Mutating a nanobody against a Crp/Fnr family regulator

The target was a Crp/Fnr family transcriptional regulator from Hymenobacteraceae.

Target sequence: MDTLQQNILQKQFPQLEQPLLQEILQQSVLRQVEEGDEVLRSGQYIRSTILLLNGLLKVYREDDEGNEFLMYYLEPGNACALSIMCSARTEKSQIMAKAVEPSEVVLIPAQLSETWLGKYKTWQSFVIASYRQRFEELLQTLDSIAFKALDERLLFYLERHVKVRGTTIKLSHQQIADELNSSREVISRLLKKLEQTGALTLHRSYIEVHDLALV

Starting nanobody: EVQLVESGGGVVQPGGSLRLSCAASGFTVSTVNMYWYRQAAGIERELIASIKKDGSINYVDSVKGRFTISRDNSENTMYLQMNSLRAEDTGLYYCTAIAEDRSGGFPNLILYWGQGTLVTVSS

Predicted structure:
């Protein structure tokens, strides 16, 4: 990685101590990934720690029929939490990750990043904070599934998407239904109800969100 | 199968020289990033020199000007020429390589280690 990449790395990970930043610069690999590219597949052994430098990753699970369930989005300045821990007794991934826009990832051999847990206190804190943040997001998703009606789950889903991606949602009704474990017909019906309130407008290939608080 | 075998360590007086070798198998030394680490007793391993596949070379300040990293594709070997050795250079020296795991879609990185070769600098 060069001097420009060093400055970007320090900006995105300001909590990391300088000796650690130097190790990352020397021993990591920067990869460009295009929208739709898979960064982690279910069943793949996790042998690299993945840091997101720029762009956005979707972290999700797949069922046996290929239906996707959104877990969370990974933003720049964060690590894919499961990718941080890997050892000789390696585990296969239980999750998938793909880029939802052009992205830059920093790859670090997992054996090396694991040794940093004993060497750098700022790495320890970063790893713990990463897992805590992911765990809290998973609890919010579980609450949505377990305790809320589908219309409330749809609103929560739309609000989360807007916060991260903006007010234009370029997803099909089928894709939204898959992520909420519902049918296309039910989601289409609920989206139509939201359009009738003025909260959004349905277009042929996208959804324009105006104000979800009108519901 | 990837293997890294260091050699060339030994006992040397301060001011002396040693040349360490890292013979590689399972990959070509010019196609990956390679590194020298050292470990003094009771201290964590320290990265001291690197040579990347694009040819760029880095050293830590404590060895800069005294150590030279190089590689020879015909022998598939990386070297560390150590000159003006000091007592604080005493330790176990490891070579490493970072290779891409080519299975699956997105590449993973694998860190390979040699067994180490001992360098003792004593009067």
């Amino acid at each position: 990685m060069d001097t420009l990449q060093q400055n970007i790395l320090q900006k995105q990970f300001p909590q990391l101590e300088q000796p650690l930043l130097q190790e990352i610069l020397q021993q990591s690999v920067l990869r460009q990934v295009e929208e739709g590219d898979e960064v982690l597949r279910s069943g793949q052994y996790i042998r690299s720690t993945i840091l997101l430098l720029n762009g956005l990753l979707k972290v999700y699970r797949e069922d046996d029929e290929g239906n996707e369930f959104l877990m969370y989005y990974l933003e720049p300045g964060n690590a894919c939490a499961l990718s941080i821990m890997c050892s000789a007794r390696t585990e296969k991934s239980q999750i998938m990750a793909k880029a939802v826009e052009p992205s830059e990832v920093v790859l670090i051999p997992a054996q090396l990043s694991e040794t940093w847990l004993g060497k750098y206190k700022t790495w320890q804190s970063f790893v713990i904070a990463s897992y805590r943040q992911r765990f809290e997001e998973l609890l919010q998703t579980l609450d949505s599934i377990a305790f809320k009606a589908l219309d409330e789950r749809l609103l929560f889903y739309l609000e989360r998407h807007v916060k991260v991606r903006g007010t234009t949602i370029k997803l099909s009704h089928q894709q939204i239904a898959d992520e909420l474990n519902s049918s296309r017909e039910v989601i289409s019906r609920l989206l139509k109800k939201l359009e009738q309130t003025g909260a959004l407008t349905l277009h042929r290939s996208y959804i324009e969100v105006h104000d979800l608080a009108l519901v | 199968e990837v293997q890294l075998v260091e050699s060339g360590g030994g006992v040397v007086q301060p001011g002396g020289s040693l040349r360490l070798s890292c013979a590689a198998s399972g990959f070509t030394v010019s196609t990956v990033n390679m590194y020298w680490y050292r470990q003094a007793a009771g201290i964590e391993r320290e990265l001291i020199a690197s040579i990347k596949k694009d040819g760029s070379i880095n050293y830590v300040d404590s060895v800069k000007g005294r150590f030279t990293i190089s590689r020879d594709n015909s022998e598939n070997t990386m070297y560390l020429q150590m000159n003006s050795l000091r007592a604080e250079d005493t330790g176990l020296y490891y070579c490493t390589a970072i290779a891409e795991d080519r299975s699956g879609g997105f590449p993973n990185l694998i860190l390979y280690w040699g067994q180490g070769t001992l360098v003792t600098v004593s009067s």

All structures and outcomes here were computed, and none was measured experimentally.

The first step made P107Y and L111G in the nanobody's CDR3 (numbering is sequential along each chain). Pro107 had only grazed target Arg31 and Leu107, while Leu111 rested on target Pro109. In simulations, the variant was predicted to bind far less favorably than the starting design. It had no reliable pose to inspect, but glycine may have removed useful packing, and both mutations could have loosened the loop.

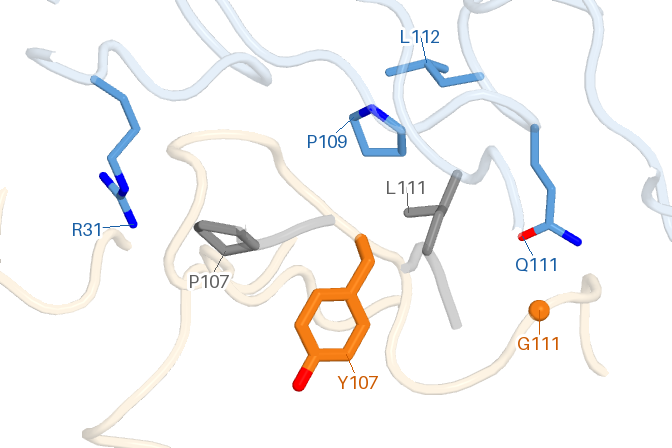
L111G and P107Y overlaid on the earlier pose, with old side chains gray, new ones orange, and target Arg31, Pro109, Gln111 and Leu112 blue. Dashes in these pictures mark polar contacts in a single prediction; the text goes by what most predictions agree on, which may be fewer bonds.

Step two combined S50E, I98M and G105Q. Ser50 in CDR2 had hydrogen-bonded to target Gln26; in CDR3, Ile98 lay against target Gln27 and Pro109, and Gly105 brushed target Arg41. The predicted interface was much worse than that of the working design. The nanobody could not be placed with confidence, so no contacts explained the loss.

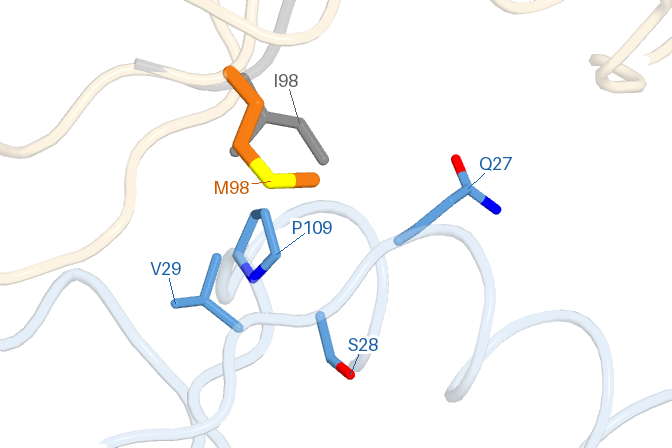
I98M beside target Gln27, Ser28, Val29 and Pro109.

Next came E100W and G104D in CDR3. Glu100 had formed a salt bridge with target Arg31, and Gly104 scarcely reached target Arg41. Predicted binding was reduced. Trp100 lay on target Leu107 and Asp104 on target Tyr45, while the binder's Phe106 shifted partners. The new packing probably failed to repay the lost charge pair.

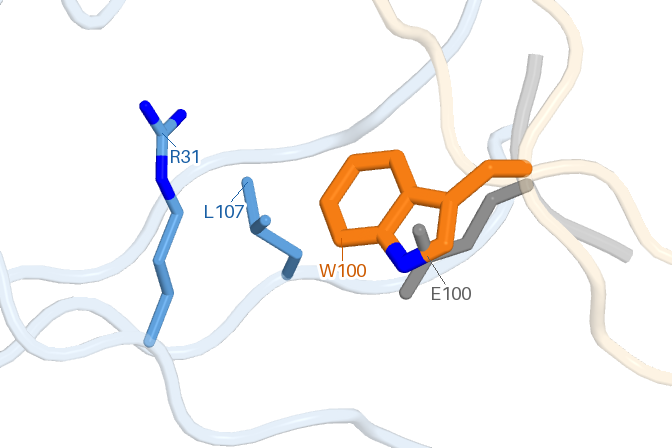
E100W with target Arg31 and Leu107.

Step four paired N108I with L109Y in CDR3. Asn108 had leaned on target Arg47 and hydrogen-bonded to Ser48 and the Tyr45 backbone. Leu109 sat among target Val29, Leu107, Ile108 and Pro109, its backbone bonded to Ser48. After these mutations, the expected affinity was far lower, and no dependable pose emerged. Tyrosine may have been too bulky for that hydrophobic patch, though its effect was not isolated.

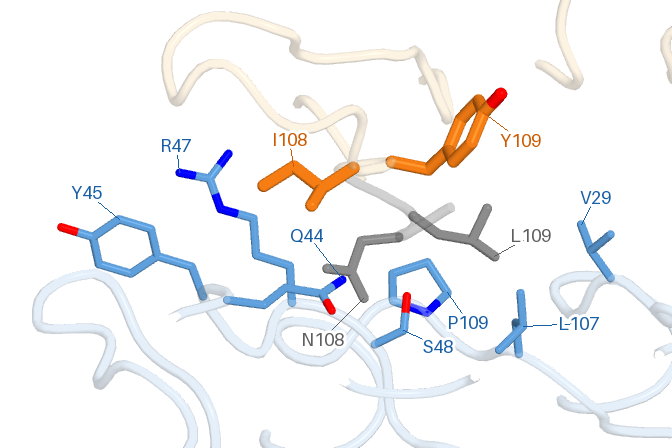
L109Y and N108I overlaid on the earlier pose, near target Val29, Arg47, Ser48, Leu107 and Pro109.

Step five introduced G105R and L109V, replacing the glycine near target Arg41 and the leucine in that same patch. Here, modelled binding got better, and both mutations entered the working design. Val109 kept target Val29, Leu107 and Pro109, the binder's Pro107 gained target Val39, and Arg105 only skimmed target Glu38. The smaller, β-branched valine may have seated the loop more comfortably, although arginine could also have contributed.

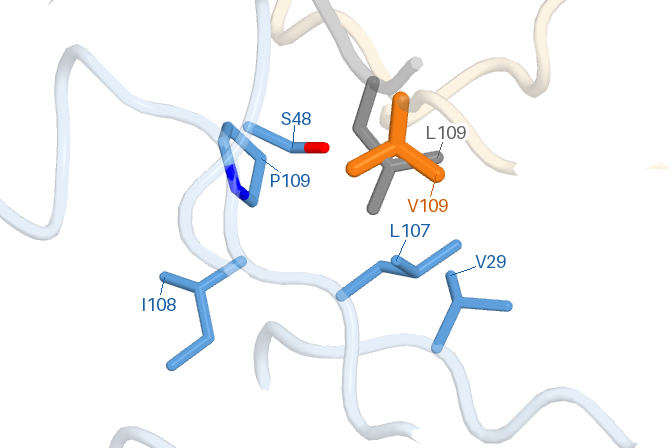
L109V among target Val29, Ser48, Leu107, Ile108 and Pro109.

Step six tried N108Q and V109F. Asn108 had been bonded to target Ser48 and the Arg47 backbone, with Val109 on the hydrophobic patch. The variant was predicted to bind less favorably than the working design. Gln108 added a bond to the backbone of target Tyr45, but Phe109 lost target Pro109, and the binder's Trp113 lost its bond to target Gln111. An aromatic ring again seemed a poor fit for the patch.

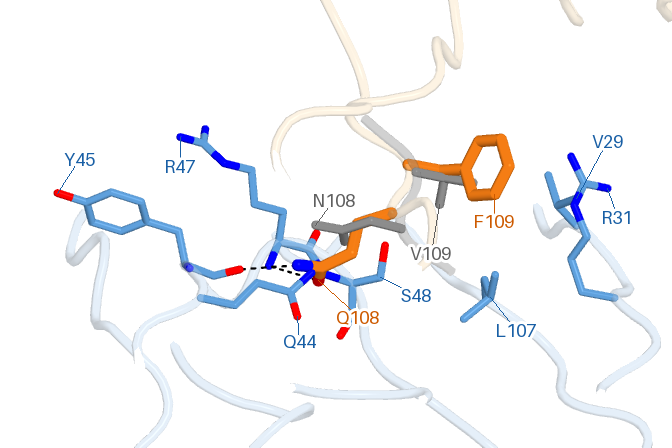
V109F and N108Q with target Val29, Tyr45, Arg47, Ser48 and Leu107.

Step seven spanned all three CDRs with Y35S, N58Q and I110D. Tyr35 had lain against target Gln26 and Gln27, bonding to the Gln26 backbone; Asn58 also bonded to Gln26, and Ile110 rested on target Arg47. The computed interface came out better, and all three mutations were carried forward. Ser35 hydrogen-bonded to target Gln27, Gln58 stayed against Gln26, and Asp110 formed a salt bridge with Arg47. The binder's framework residues Tyr37 and Arg45 gained bonds to target Glu23 and Lys119, respectively. The charge pair plausibly helped, and the smaller serine may have let the framework approach.

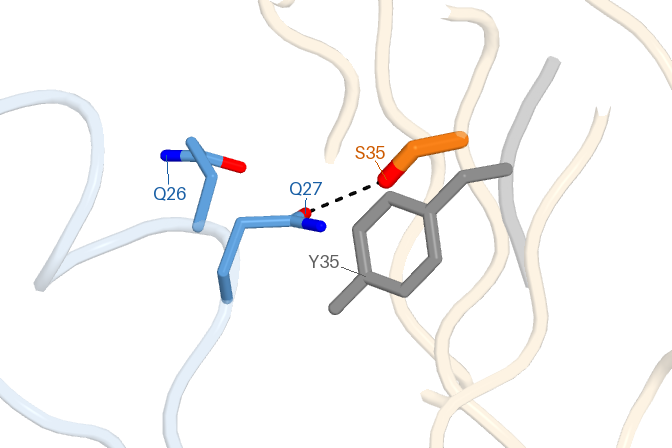
Y35S beside target Gln26 and Gln27.

Step eight made D101T and F106L in CDR3. Asp101 had formed its own salt bridge with target Arg47, while Phe106 touched target Glu38, Arg41 and Gln44. Predicted binding was essentially unchanged, and the working design stood. Thr101 hydrogen-bonded to Arg47, and Leu106 met target Glu38, Val39 and Gln44. With the binder's Asp110 still present, Arg47 perhaps needed no further acid.

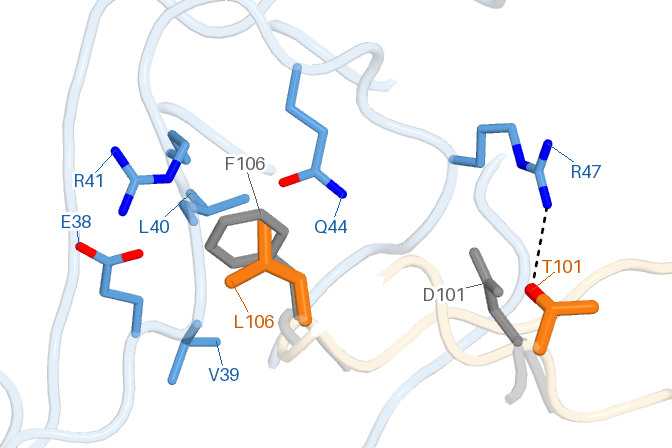
F106L and D101T with target Glu38, Val39, Arg41, Gln44 and Arg47.

I98M, P107Y and V109L followed. Ile98 had contacted target Gln27 and Pro109, Pro107 lay on target Arg31, Val39 and Leu107, and Val109 held the patch and a backbone bond to target Ser48. The expected affinity was lower. Met98 kept the same partners, but Tyr107 moved toward target Val33, Asp37 and Glu38, and Ser48 lost bonds from binder positions 108 and 109. The larger side chains may have pushed the loop out of register.

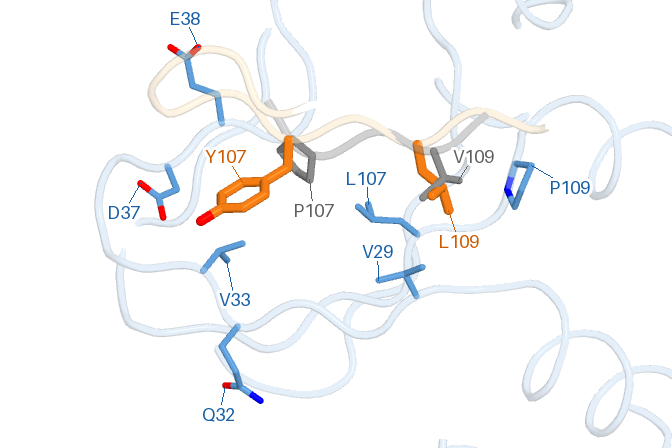
V109L and P107Y near target Val29, Val33, Asp37, Glu38, Leu107 and Pro109.

Step ten combined I57T, N108D and D110I. Ile57 in CDR2 had no lasting target contact, Asn108 engaged target Arg47 and Ser48, and Asp110 paired with Arg47. Modelled binding stayed about where it was, so nothing was kept. Thr57 remained uninvolved and Ile110 hardly reached Arg47, but Asp108 took up the salt bridge while still bonding to Ser48. Relocating the acid apparently compensated for its removal.

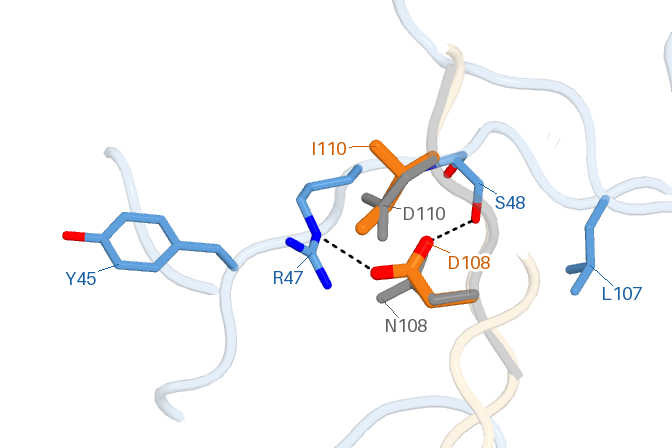
N108D and D110I with target Tyr45, Arg47, Ser48 and Leu107.

Step eleven brought R102D and L111I into CDR3. Arg102 had no persistent partner, and Leu111 sat against target Pro109, Gln111 and Leu112. In simulations, this variant was predicted to bind more favorably, and it became the working design. Ile111 kept the same neighbors and Asp102 found none, so their contacts did not explain the gain. Elsewhere, the binder's Arg105 no longer lay close to target Arg41. Less positive charge near an arginine-rich surface may have helped, as might isoleucine's shape.

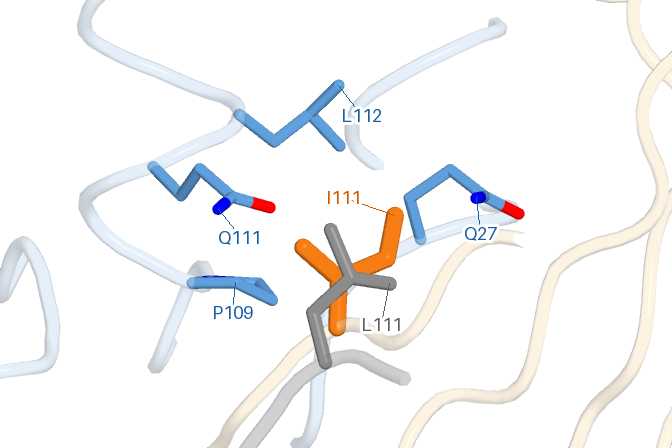
L111I beside target Gln27, Pro109, Gln111 and Leu112.

Step twelve made T96L and E100M in CDR3. Thr96 had just reached target Gln27, while Glu100 touched target Val29 and paired with Arg31. The predicted interface was worse than the working design's. Leu96 made only glancing contacts, and Met100 lay along target Val29, Arg31 and Leu107. As with tryptophan, nonpolar packing seemed a poor substitute for the salt bridge.

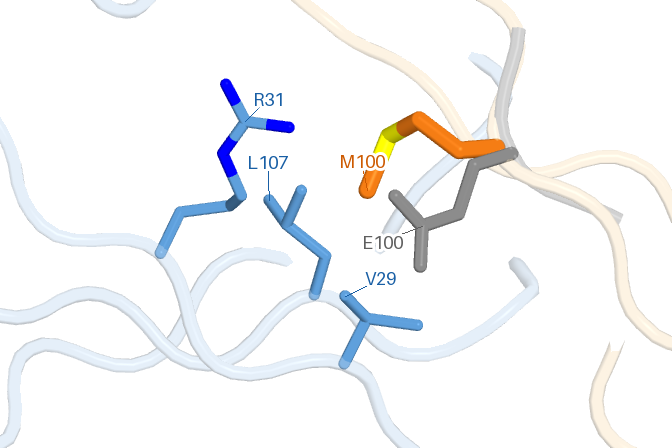
E100M with target Val29, Arg31 and Leu107.

Then came N108L and D110Q. Both old residues had rested on target Arg47, with Asp110 pairing with its charge and Asn108 also bonding to target Ser48. Computed binding was roughly unchanged, and the working design was retained. Leu108 lay against Ser48, Gln110 hydrogen-bonded to Arg47, and the binder's Asp101 gained packing on that arginine. This remaining acid may have made the other polar contacts dispensable.

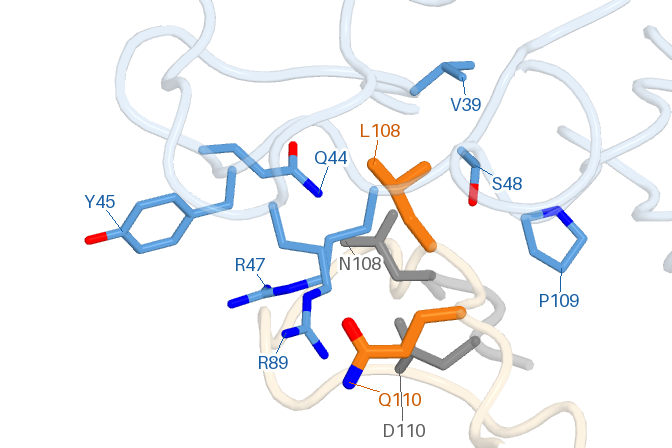
N108L and D110Q near target Tyr45, Arg47 and Ser48.

Step fourteen tried I98F, E100R and V109T. Ile98 had sat on target Gln27 and Pro109, Glu100 paired with target Arg31, and Val109 occupied the hydrophobic patch. Afterward, the predicted affinity was far lower, with no trustworthy pose. Repulsion from Arg31, a hydroxyl in the patch and crowding by phenylalanine were all plausible causes.

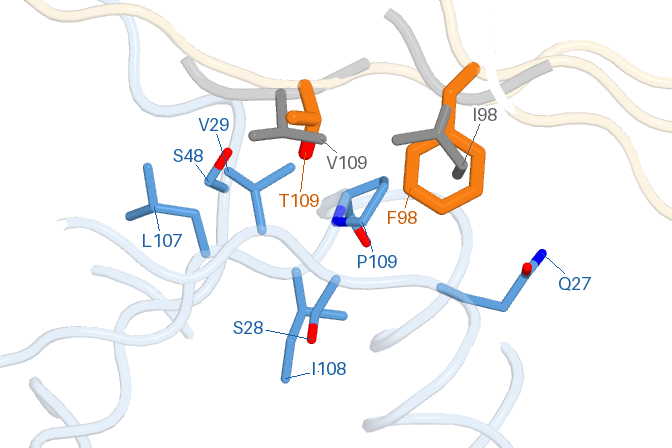
V109T and I98F among target Gln27, Val29, Ser48, Leu107 and Pro109.

Step fifteen paired S50Y with I111W. Ser50 had bonded to target Gln26, and Ile111 lay against target Pro109, Gln111 and Leu112. Here, modelled binding got much worse. Both aromatic residues kept those partners, but the binder's Tyr37 lost its hold on target Glu23 and its packing on Gln27. The added bulk probably propped the framework away from the target helix.

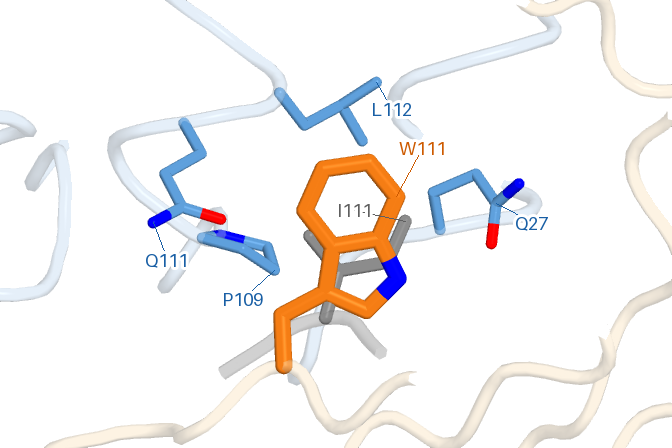
I111W beside target Gln27, Pro109, Gln111 and Leu112.

The best design overall came from step eleven and carried Y35S, N58Q, R102D, G105R, L109V, I110D and L111I. It was predicted to bind far better than the starting nanobody, with a confidently modelled interface.

Final sequence: EVQLVESGGGVVQPGGSLRLSCAASGFTVSTVNMSWYRQAAGIERELIASIKKDGSIQYVDSVKGRFTISRDNSENTMYLQMNSLRAEDTGLYYCTAIAEDDSGRFPNVDIYWGQGTLVTVSS

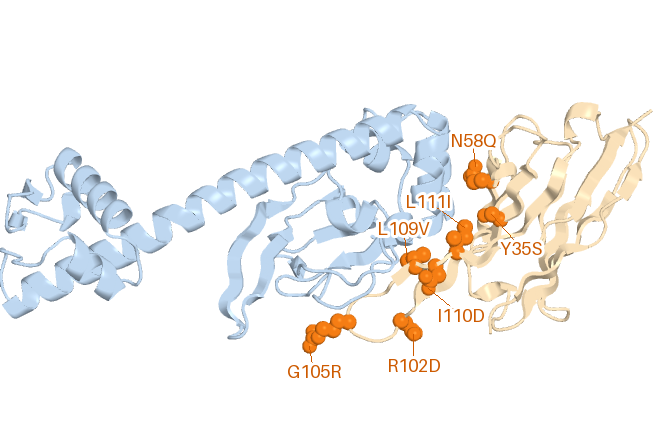
The whole final complex, with the target pale blue, the binder pale orange and the mutated side chains as orange spheres.

The predictions favored a compact hydrophobic core in CDR3: Val109 on target Val29, Leu107 and Pro109, its backbone bonded to Ser48, supported by the binder's Ile98, Pro107 and Ile111. Around this core they favored acids facing arginines, with Glu100 for target Arg31 and at least one aspartate near target Arg47. Against the target helix bearing Glu23, Gln26 and Gln27, they favored small hydrogen-bonding residues at binder positions 35 and 50, which seemed to leave room for framework Tyr37. Binder positions 101, 106, 108 and 110 tolerated some substitution.

The predictions disfavored replacing Glu100, aromatic or polar residues at 109, glycine or tryptophan at 111, and larger residues at 50, 98 or 107. Because every step changed more than one residue, each of these preferences remained an inference.